A tryptophan sits in a loop just ahead of a β-strand in TsaE, a tRNA threonylcarbamoyladenosine biosynthesis protein from a Chloroflexota bacterium. That strand and the neighbouring helices form the site for a 68-residue minibinder.

Target sequence: MRLGALLKPGMVIGLIGDLGAGKTTFVQGIAAGWGALDPVTSPTFILLNVYRRPDGQNLYHLDAYRLQSPNEAWDLDLPTAWDSGPLVVEWADRIADVLPPDRLDIHLTWLDDWKRHLLFEARGPESLRLLRRFHKSTVGT

Starting binder: SEALSLEFNIKLEKHPGSVTAYVDVRLIDSNTGEILLERDYIKVVILAKSVKEVDVDKIVVYVIDNLN

In silico complex, binder last:
């Protein structure tokens, strides 16, 4: 997915939506576009997944649904992770206080079995540049 | 903040050994409500035995890359 190809260290993407809203499938698309060698799975016993690229860079993936409380997110040292590679967070609204204010939030909604709605919200100047690049790549300007 | 919306409507048609998805998509400026792009009847053919095996969210990811 072209959004993944635009990601750089320091960028955070939040995914927000109910259970079964396609968040993990969307992470798979982002990771593929970024160039990940590793297959994306839903995290089970590992809270922070790391996907590698041939140049030695990493993509980080957290499912915040698995946290017992938002306070556990503070112990993960997420700033060290996102400083070294892009971070994608499922259920980002559960830990918004731990995440950088400048991030791209994507709200995924199942309107019914055959209707999907994605809201891309840029929450700061760097995420706005990312959103504008994604828009241009999508419409081919 | 600035915001964009993508809206997808998907219809599935079963064939022997495959499923065809017909996708209508709209890109919308969420602040103004302006439709920035509209595509209808995007055709995606999926190797699947039944409509229940089709992952609609994978279709969405694929279509996002092929709007242009």
């Amino acid at each position: 997915m072209r959004l993944g190809a635009l990601l750089k260290p320091g960028m955070v993407i939040g995914l927000i939506g109910d259970l079964g809203a396609g968040k993990t499938t969307f992470v798979q698309g982002i990771a593929a576009g970024w160039g990940a060698l590793d297959p994306v799975t839903s995290p089970t016993f590992i809270l922070l997944n790391v996907y590698r690229r041939p140049d030695g860079q990493n993509l980080y993936h957290l499912d915040a649904y698995r946290l017992q409380s938002p306070n556990e997110a503070w112990d993960l040292d997420l700033p060290t992770a996102w400083d070294s590679g892009p971070l994608v967070v499922e259920w980002a609204d559960r830990i918004a206080d731990v995440l950088p204010p400048d991030r791209l939030d994507i709200h995924l909604t199942w309107l019914d079995d055959w209707k999907r709605h994605l809201l891309f919200e840029a929450r700061g100047p760097e995420s706005l540049r990312l959103l504008r690049r994604f828009h241009k790549s999508t419409v081919g300007t | 903040s600035e915001a964009l919306s993508l809206e997808f409507n998907i219809k599935l048609e079963k064939h022997p050994g495959s499923v065809t998805a017909y996708v209508d998509v709209r890109l919308i400026d969420s602040n103004t409500g302006e439709i920035l792009l509209e595509r209808d009847y995007i055709k995606v053919v999926i190797l699947a035995k039944s409509v229940k095996e089709v992952d609609v969210d994978k279709i969405v990811v694929y279509v996002i890359d092929n709007l242009n």

All structures and binding changes here are computed, reflecting a model's assessment of each interface rather than any measurement.

The binder's first strand pairs with the target from W114 to A122, while its helix lies against target M1, T25 and F26. Residues numbered above 68 belong to the target, and lower ones to the binder unless stated otherwise. Each variant is made from, and compared with, the best design so far, called the reference.

## Variant 1: positions 37, 56 and 61

With L37F, V56P and V61I, the design is expected to be a stronger binder. F37 still rests on V139, and P56, whose ring suits the start of a helix, stays on W114 and R116. The larger I61 keeps target F26 and trades target M1 for T25 and G29. Fuller nonpolar packing may help, though no single substitution can be credited. This becomes the reference.

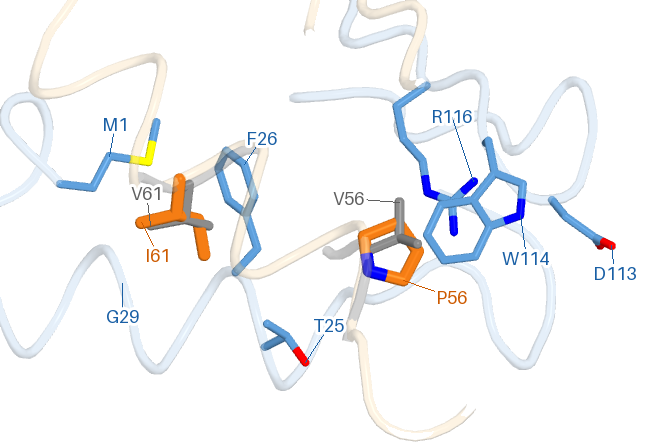
V61I and V56P near target T25, F26 and W114, with old side chains gray, new ones orange and target residues blue. The close-ups each come from a single predicted structure, whose polar contacts are dashed; only those that persist from model to model count as bonds in the text.

## Variant 2: positions 5, 36 and 37

S5I, L36Y and F37K give a far poorer predicted binder. I5 adds packing on L119 but cannot keep serine's hydrogen bond to H117. Y36 only grazes H135, as leucine did. K37 hydrogen-bonds to the backbone of T138 and V139, which may not repay the loss of an aromatic ring there.

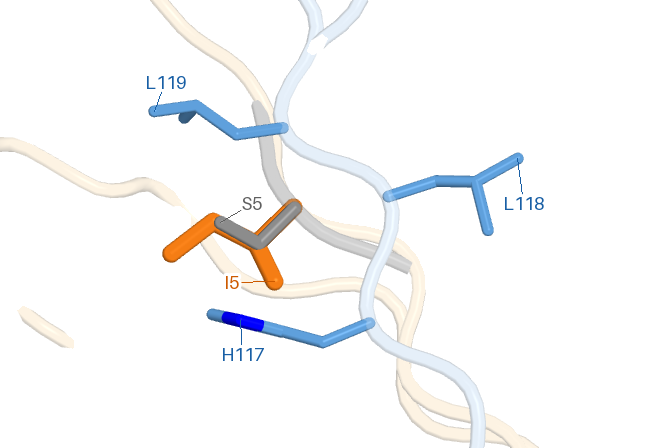
S5I beside target H117, L118 and L119.

## Variant 3: positions 3, 4 and 6

A3E, L4I and L6P make the design far less likely to bind, by the model, which cannot place it reliably. In the reference, L4 and L6 pair with the backbone of F120 and L118. Proline lacks an amide hydrogen and fits strands badly, so L6P is the likeliest cause.

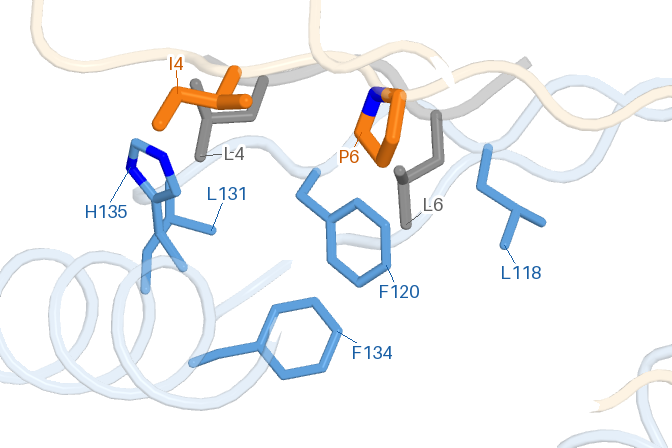
L4I and L6P, laid onto the reference pose, near target L118, F120 and L131.

## Variant 4: positions 5, 37 and 55

The variant carrying S5V, F37W and D55H is expected to be a weaker binder. Like isoleucine, V5 reaches L119 but loses the hydrogen bond to H117. The bigger W37 finds no partner beyond V139, and H55 gives up aspartate's marginal touch on target T25.

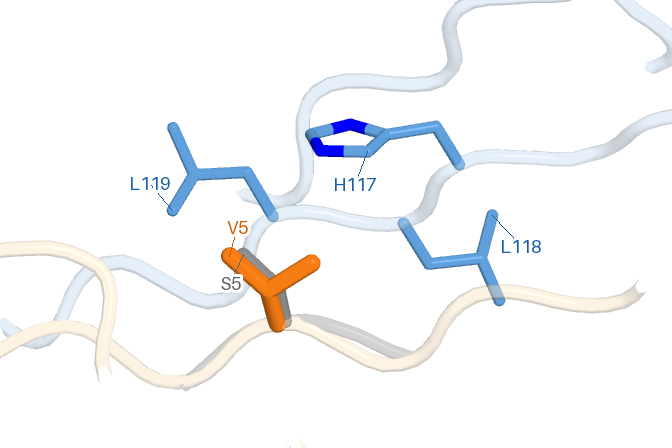
S5V beside target H117, L118 and L119.

## Variant 5: positions 3, 6 and 61

Combining A3Y, L6R and I61T yields a much poorer predicted binder. Y3 gains a hydrogen bond to E121, and R6 one to T138. However, R6 brings a charge against F120 and F134, and the smaller T61 scarcely reaches target F26. The new polar bonds probably cannot offset this mismatch with nonpolar surfaces.

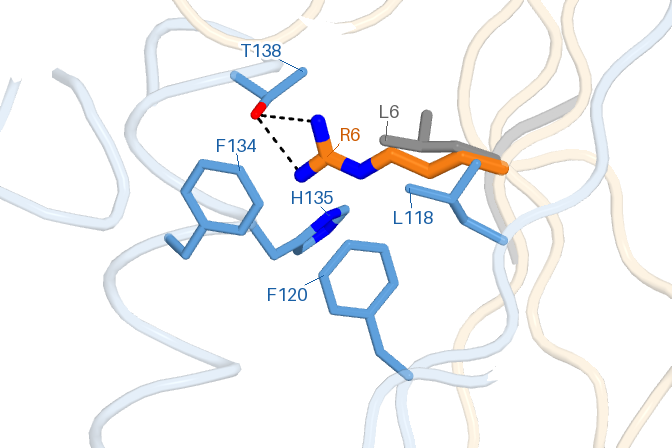
L6R among target L118, F120, F134 and T138.

## Variant 6: positions 9, 39 and 44

N9D, R39Q and V44K make the design more likely to bind, by the model. D9 lies against K115 as asparagine did, and its negative charge may suit the lysine, although no salt bridge appears. Positions 39 and 44 have no lasting target contact before or after, so the contacts leave the gain largely unexplained. All three substitutions enter the reference.

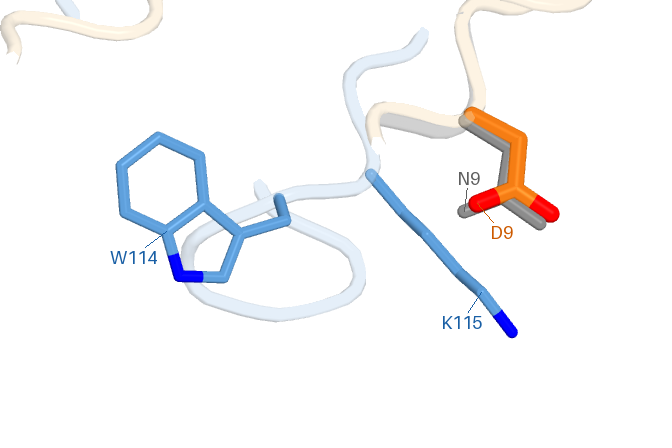
N9D beside target W114 and K115.

## Variant 7: positions 12 and 67

With L12D and L67G, a far weaker binder is expected, and the model finds no dependable arrangement for the complex. The reference leucines cover W114 and T138. Aspartate is a poor partner for an indole face and glycine has no side chain to pack, so either could be responsible.

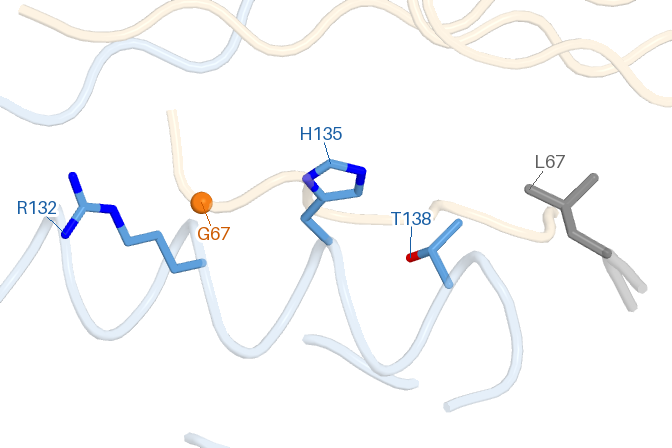
L67G, laid onto the reference pose, near target H135 and T138.

## Variant 8: positions 2 and 36

E2Y and L36Y produce a poorer predicted binder. Y2 keeps the backbone pairing with A122, adds packing on L128, L131 and R132, and hydrogen-bonds to H135. Y36 now packs on H135 too. These added contacts do not explain the decline.

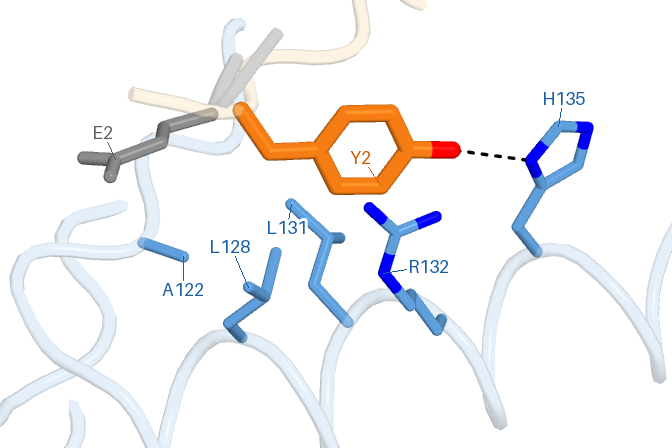
E2Y near target A122, L128, R132 and H135.

## Variant 9: positions 36, 51 and 64

After L36K, V51D and I64L, the design is about as likely to bind as before, by the model. Positions 36 and 51 were only marginally in contact. L64 keeps target M1 and exchanges F134 for target F26, plausibly an even trade between aromatic partners. The reference is unchanged.

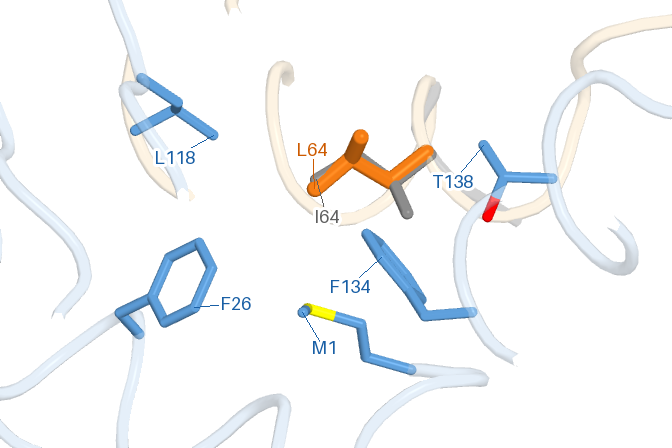
I64L among target M1, F26 and F134.

## Variant 10: positions 2, 5 and 61

E2R, S5G and I61V leave an equally good predicted binder, more or less, and are not kept. R2 in the binder retains the pairing with A122 and adds L128. G5 loses the hydrogen bond to H117, so that bond seems dispensable here. V61 loses target G29 but holds target M1 and F26.

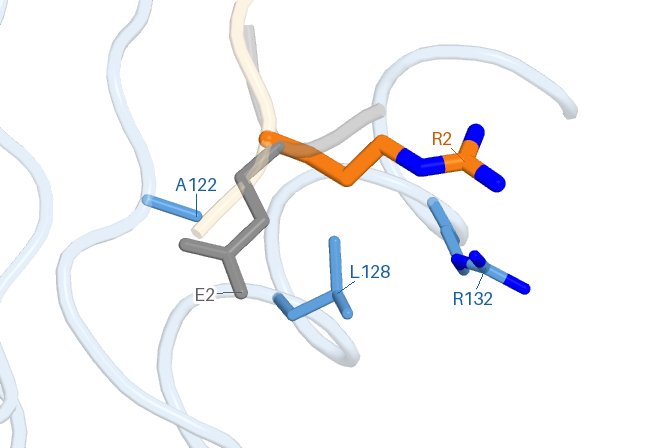
E2R near target A122, L128 and R132.

## Variant 11: positions 11 and 37

K11Q with F37D is expected to be a stronger binder. Where lysine had no stable contact, Q11 hydrogen-bonds to the W114 backbone and packs on K115. D37 leaves V139 to hydrogen-bond with H135, a natural partner for a carboxylate.

The binder also slides along the target strand by two residues, so that L4 pairs with A122, L6 with F120 and F8 with L118. The new polar contacts may stabilize this register, though their effects cannot be separated. This variant becomes the reference.

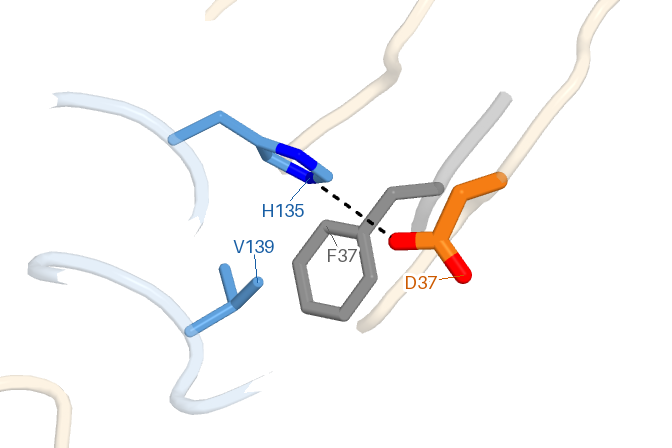
F37D near target H135 and V139, with the old binder laid onto the new pose.

## Variant 12: positions 4 and 65

L4F and D65H leave the design less likely to bind, by the model. F4 still packs on L128 and R132 but loses the backbone pairing with A122. H65 gives up aspartate's hydrogen bonds with target R2 for one to the backbone of target L3. D37 also parts from H135.

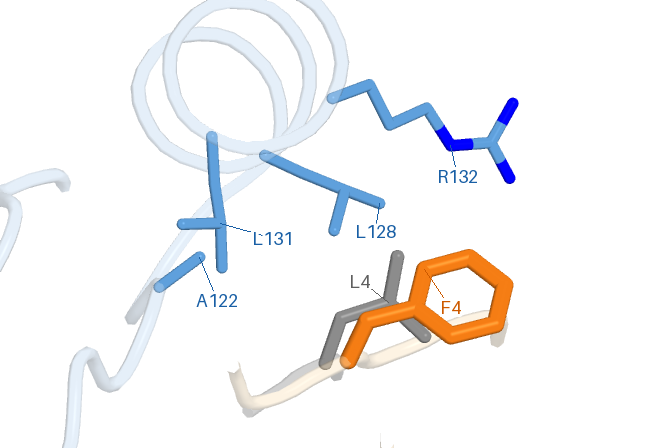
L4F near target A122, L128 and R132.

## Variant 13: positions 3, 7 and 10

A poorer predicted binder results from A3E, E7A and I10T. E3 has no lasting target contact, and T10 preserves the pairing with R116. The clearest loss is at position 7, where alanine is too short to replace glutamate's hydrogen bond to H117 or its packing on H117 and L119.

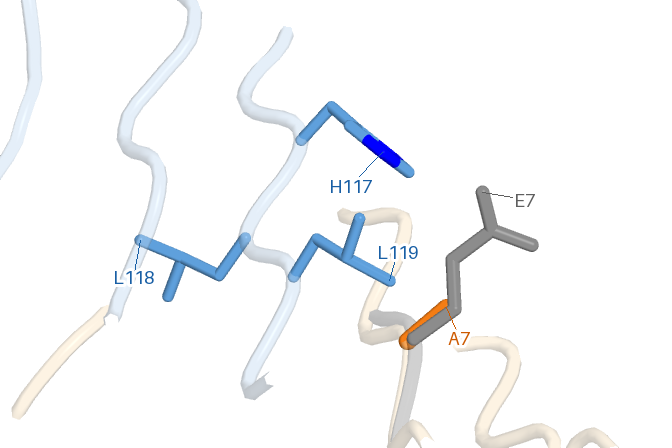
E7A beside target H117, L118 and L119.

## Variant 14: positions 4 and 25

Pairing L4F with V25I gives what is expected to be a weaker binder. I25 rests on V139 just as valine did. F4 again loses the A122 pairing, and D37 again leaves H135. The repetition suggests that a ring at position 4 is too bulky for this register.

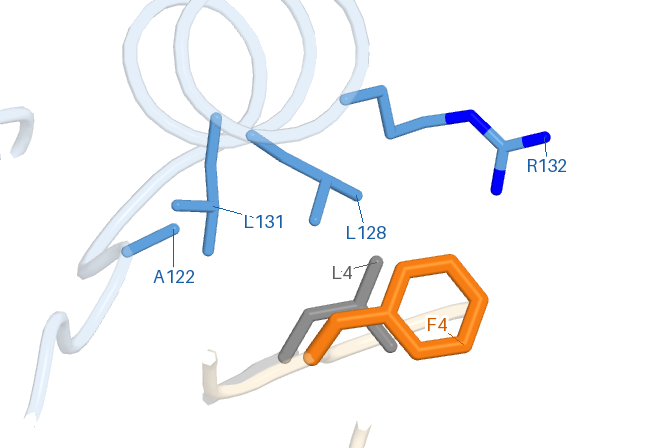
L4F near target A122, L128, L131 and R132.

## Variant 15: positions 8 and 61

By the model, F8I and I61S make the design less likely to bind. F8 spans L118, F120, F134 and T138, whereas I8 keeps the backbone pairing but packs only on F120. S61 hardly reaches target T25 and F26. Both substitutions probably leave hydrophobic surface underfilled.

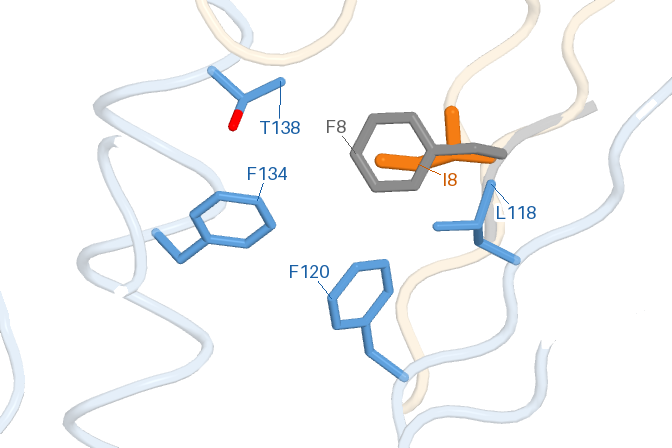
F8I among target L118, F120, F134 and T138.

## Variant 16: positions 4 and 65

L4V together with D65Y is a far poorer predicted binder. The shorter V4 loses the A122 pairing and only brushes L128 and R132. Y65 packs on target R2, L3 and F134 but drops the hydrogen bonds with R2. Added bulk seems no replacement for aspartate's fit at the start of the target chain.

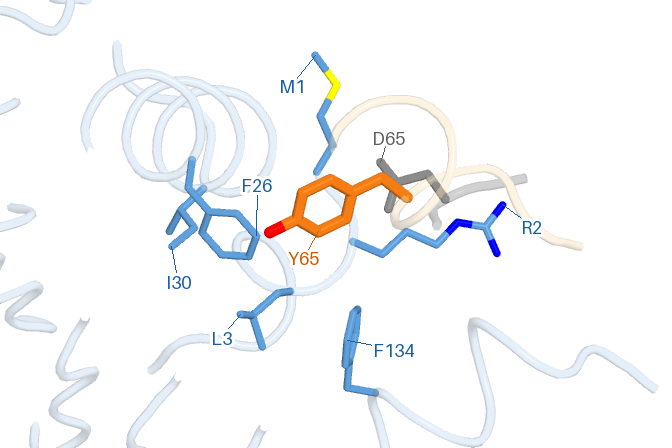
D65Y near target M1, R2, L3 and F134.

## Variant 17: positions 37, 39 and 61

With D37L, Q39R and I61V, the design is expected to be a weaker binder. L37 abandons H135 for V139, R39 has no lasting contact, and V61 trades target T25 for M1. The strand returns to its earlier register, with L4 opposite F120, which supports a role for D37 in holding the newer one.

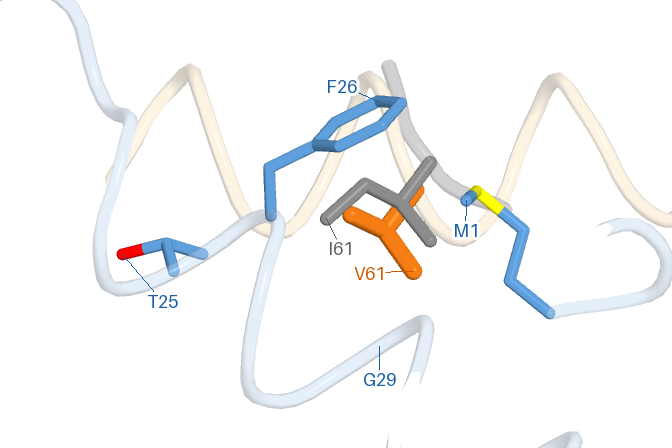
I61V near target M1, T25 and F26.

## Variant 18: positions 2, 6 and 27

E2L, L6F and L27S make the design much less likely to bind, by the model. L2 cannot keep glutamate's salt bridge with R132, and the small S27 nearly loses H135. The strand slips back, leaving F6 paired with L118 and off L131 and H135. Any of these could undermine the reference pose.

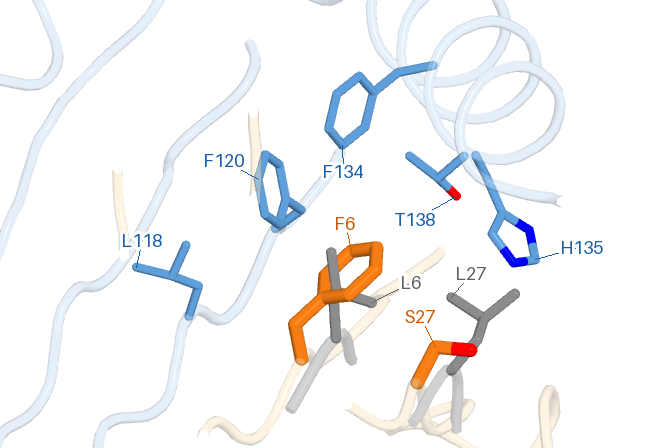
L6F and L27S near target F120, F134 and H135, with the old binder laid onto the new pose.

## Variant 19: positions 27, 56 and 65

From L27F, P56K and D65N comes a far poorer predicted binder. F27 adds T138 to its contact with H135, and K56 adds D113 to W114. N65, however, leaves target M1 and R2 for G29, and the strand reverts to its earlier register. Aspartate's charge may matter here, although this variant does not isolate it.

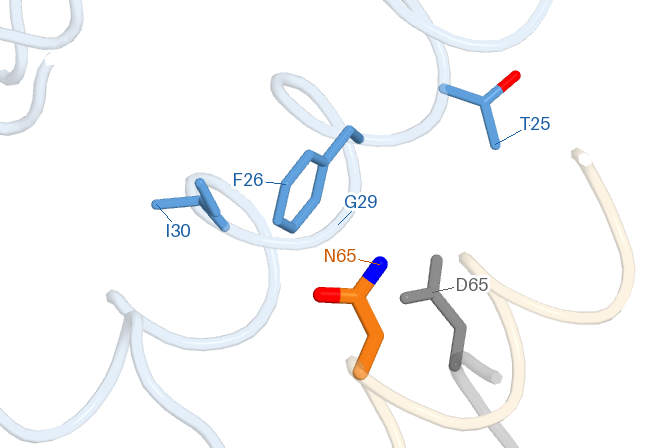
D65N near target T25, F26 and G29, with the old binder laid onto the new pose.

## What the site asks of a binder

The best design is variant 11, which carries N9D, K11Q, L37D, R39Q, V44K, V56P and V61I. It is expected to be a far stronger binder than the starting design, and its interface is modelled with confidence.

Final binder: SEALSLEFDIQLEKHPGSVTAYVDVRLIDSNTGEILDEQDYIKKVILAKSVKEVDPDKIVIYVIDNLN

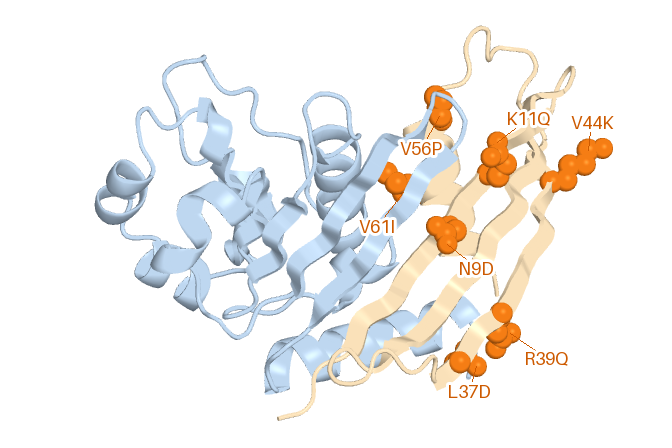
The final complex, with the target pale blue, the binder pale orange and side chains that differ from the start as orange spheres.

The predictions favor an unbroken strand paired with the target from W114 to A122, with nonpolar side chains of the right size: L4 against L128 and R132, L6 against L131 and F134, and the F8 ring over L118 and F120. L12 and P56 cover W114, L27 packs on H135, and an aliphatic residue at 61, preferably isoleucine, meets target F26.

Around this core, they favor matched polar partners: E2 with R132, E7 with H117, Q11 with the W114 backbone, D37 with H135 and D65 with target R2. D57 also forms a salt bridge with R116, though it is never varied.

Because substitutions come in groups, these preferences remain inferences. The predictions argue against proline or arginine at 6, a larger or smaller residue at 4, small polar residues at 61, replacing D65, and stripping the leucines from 12 and 67. Extra contacts alone do not make a better predicted binder, particularly when they come at the expense of strand pairing or hydrophobic fit.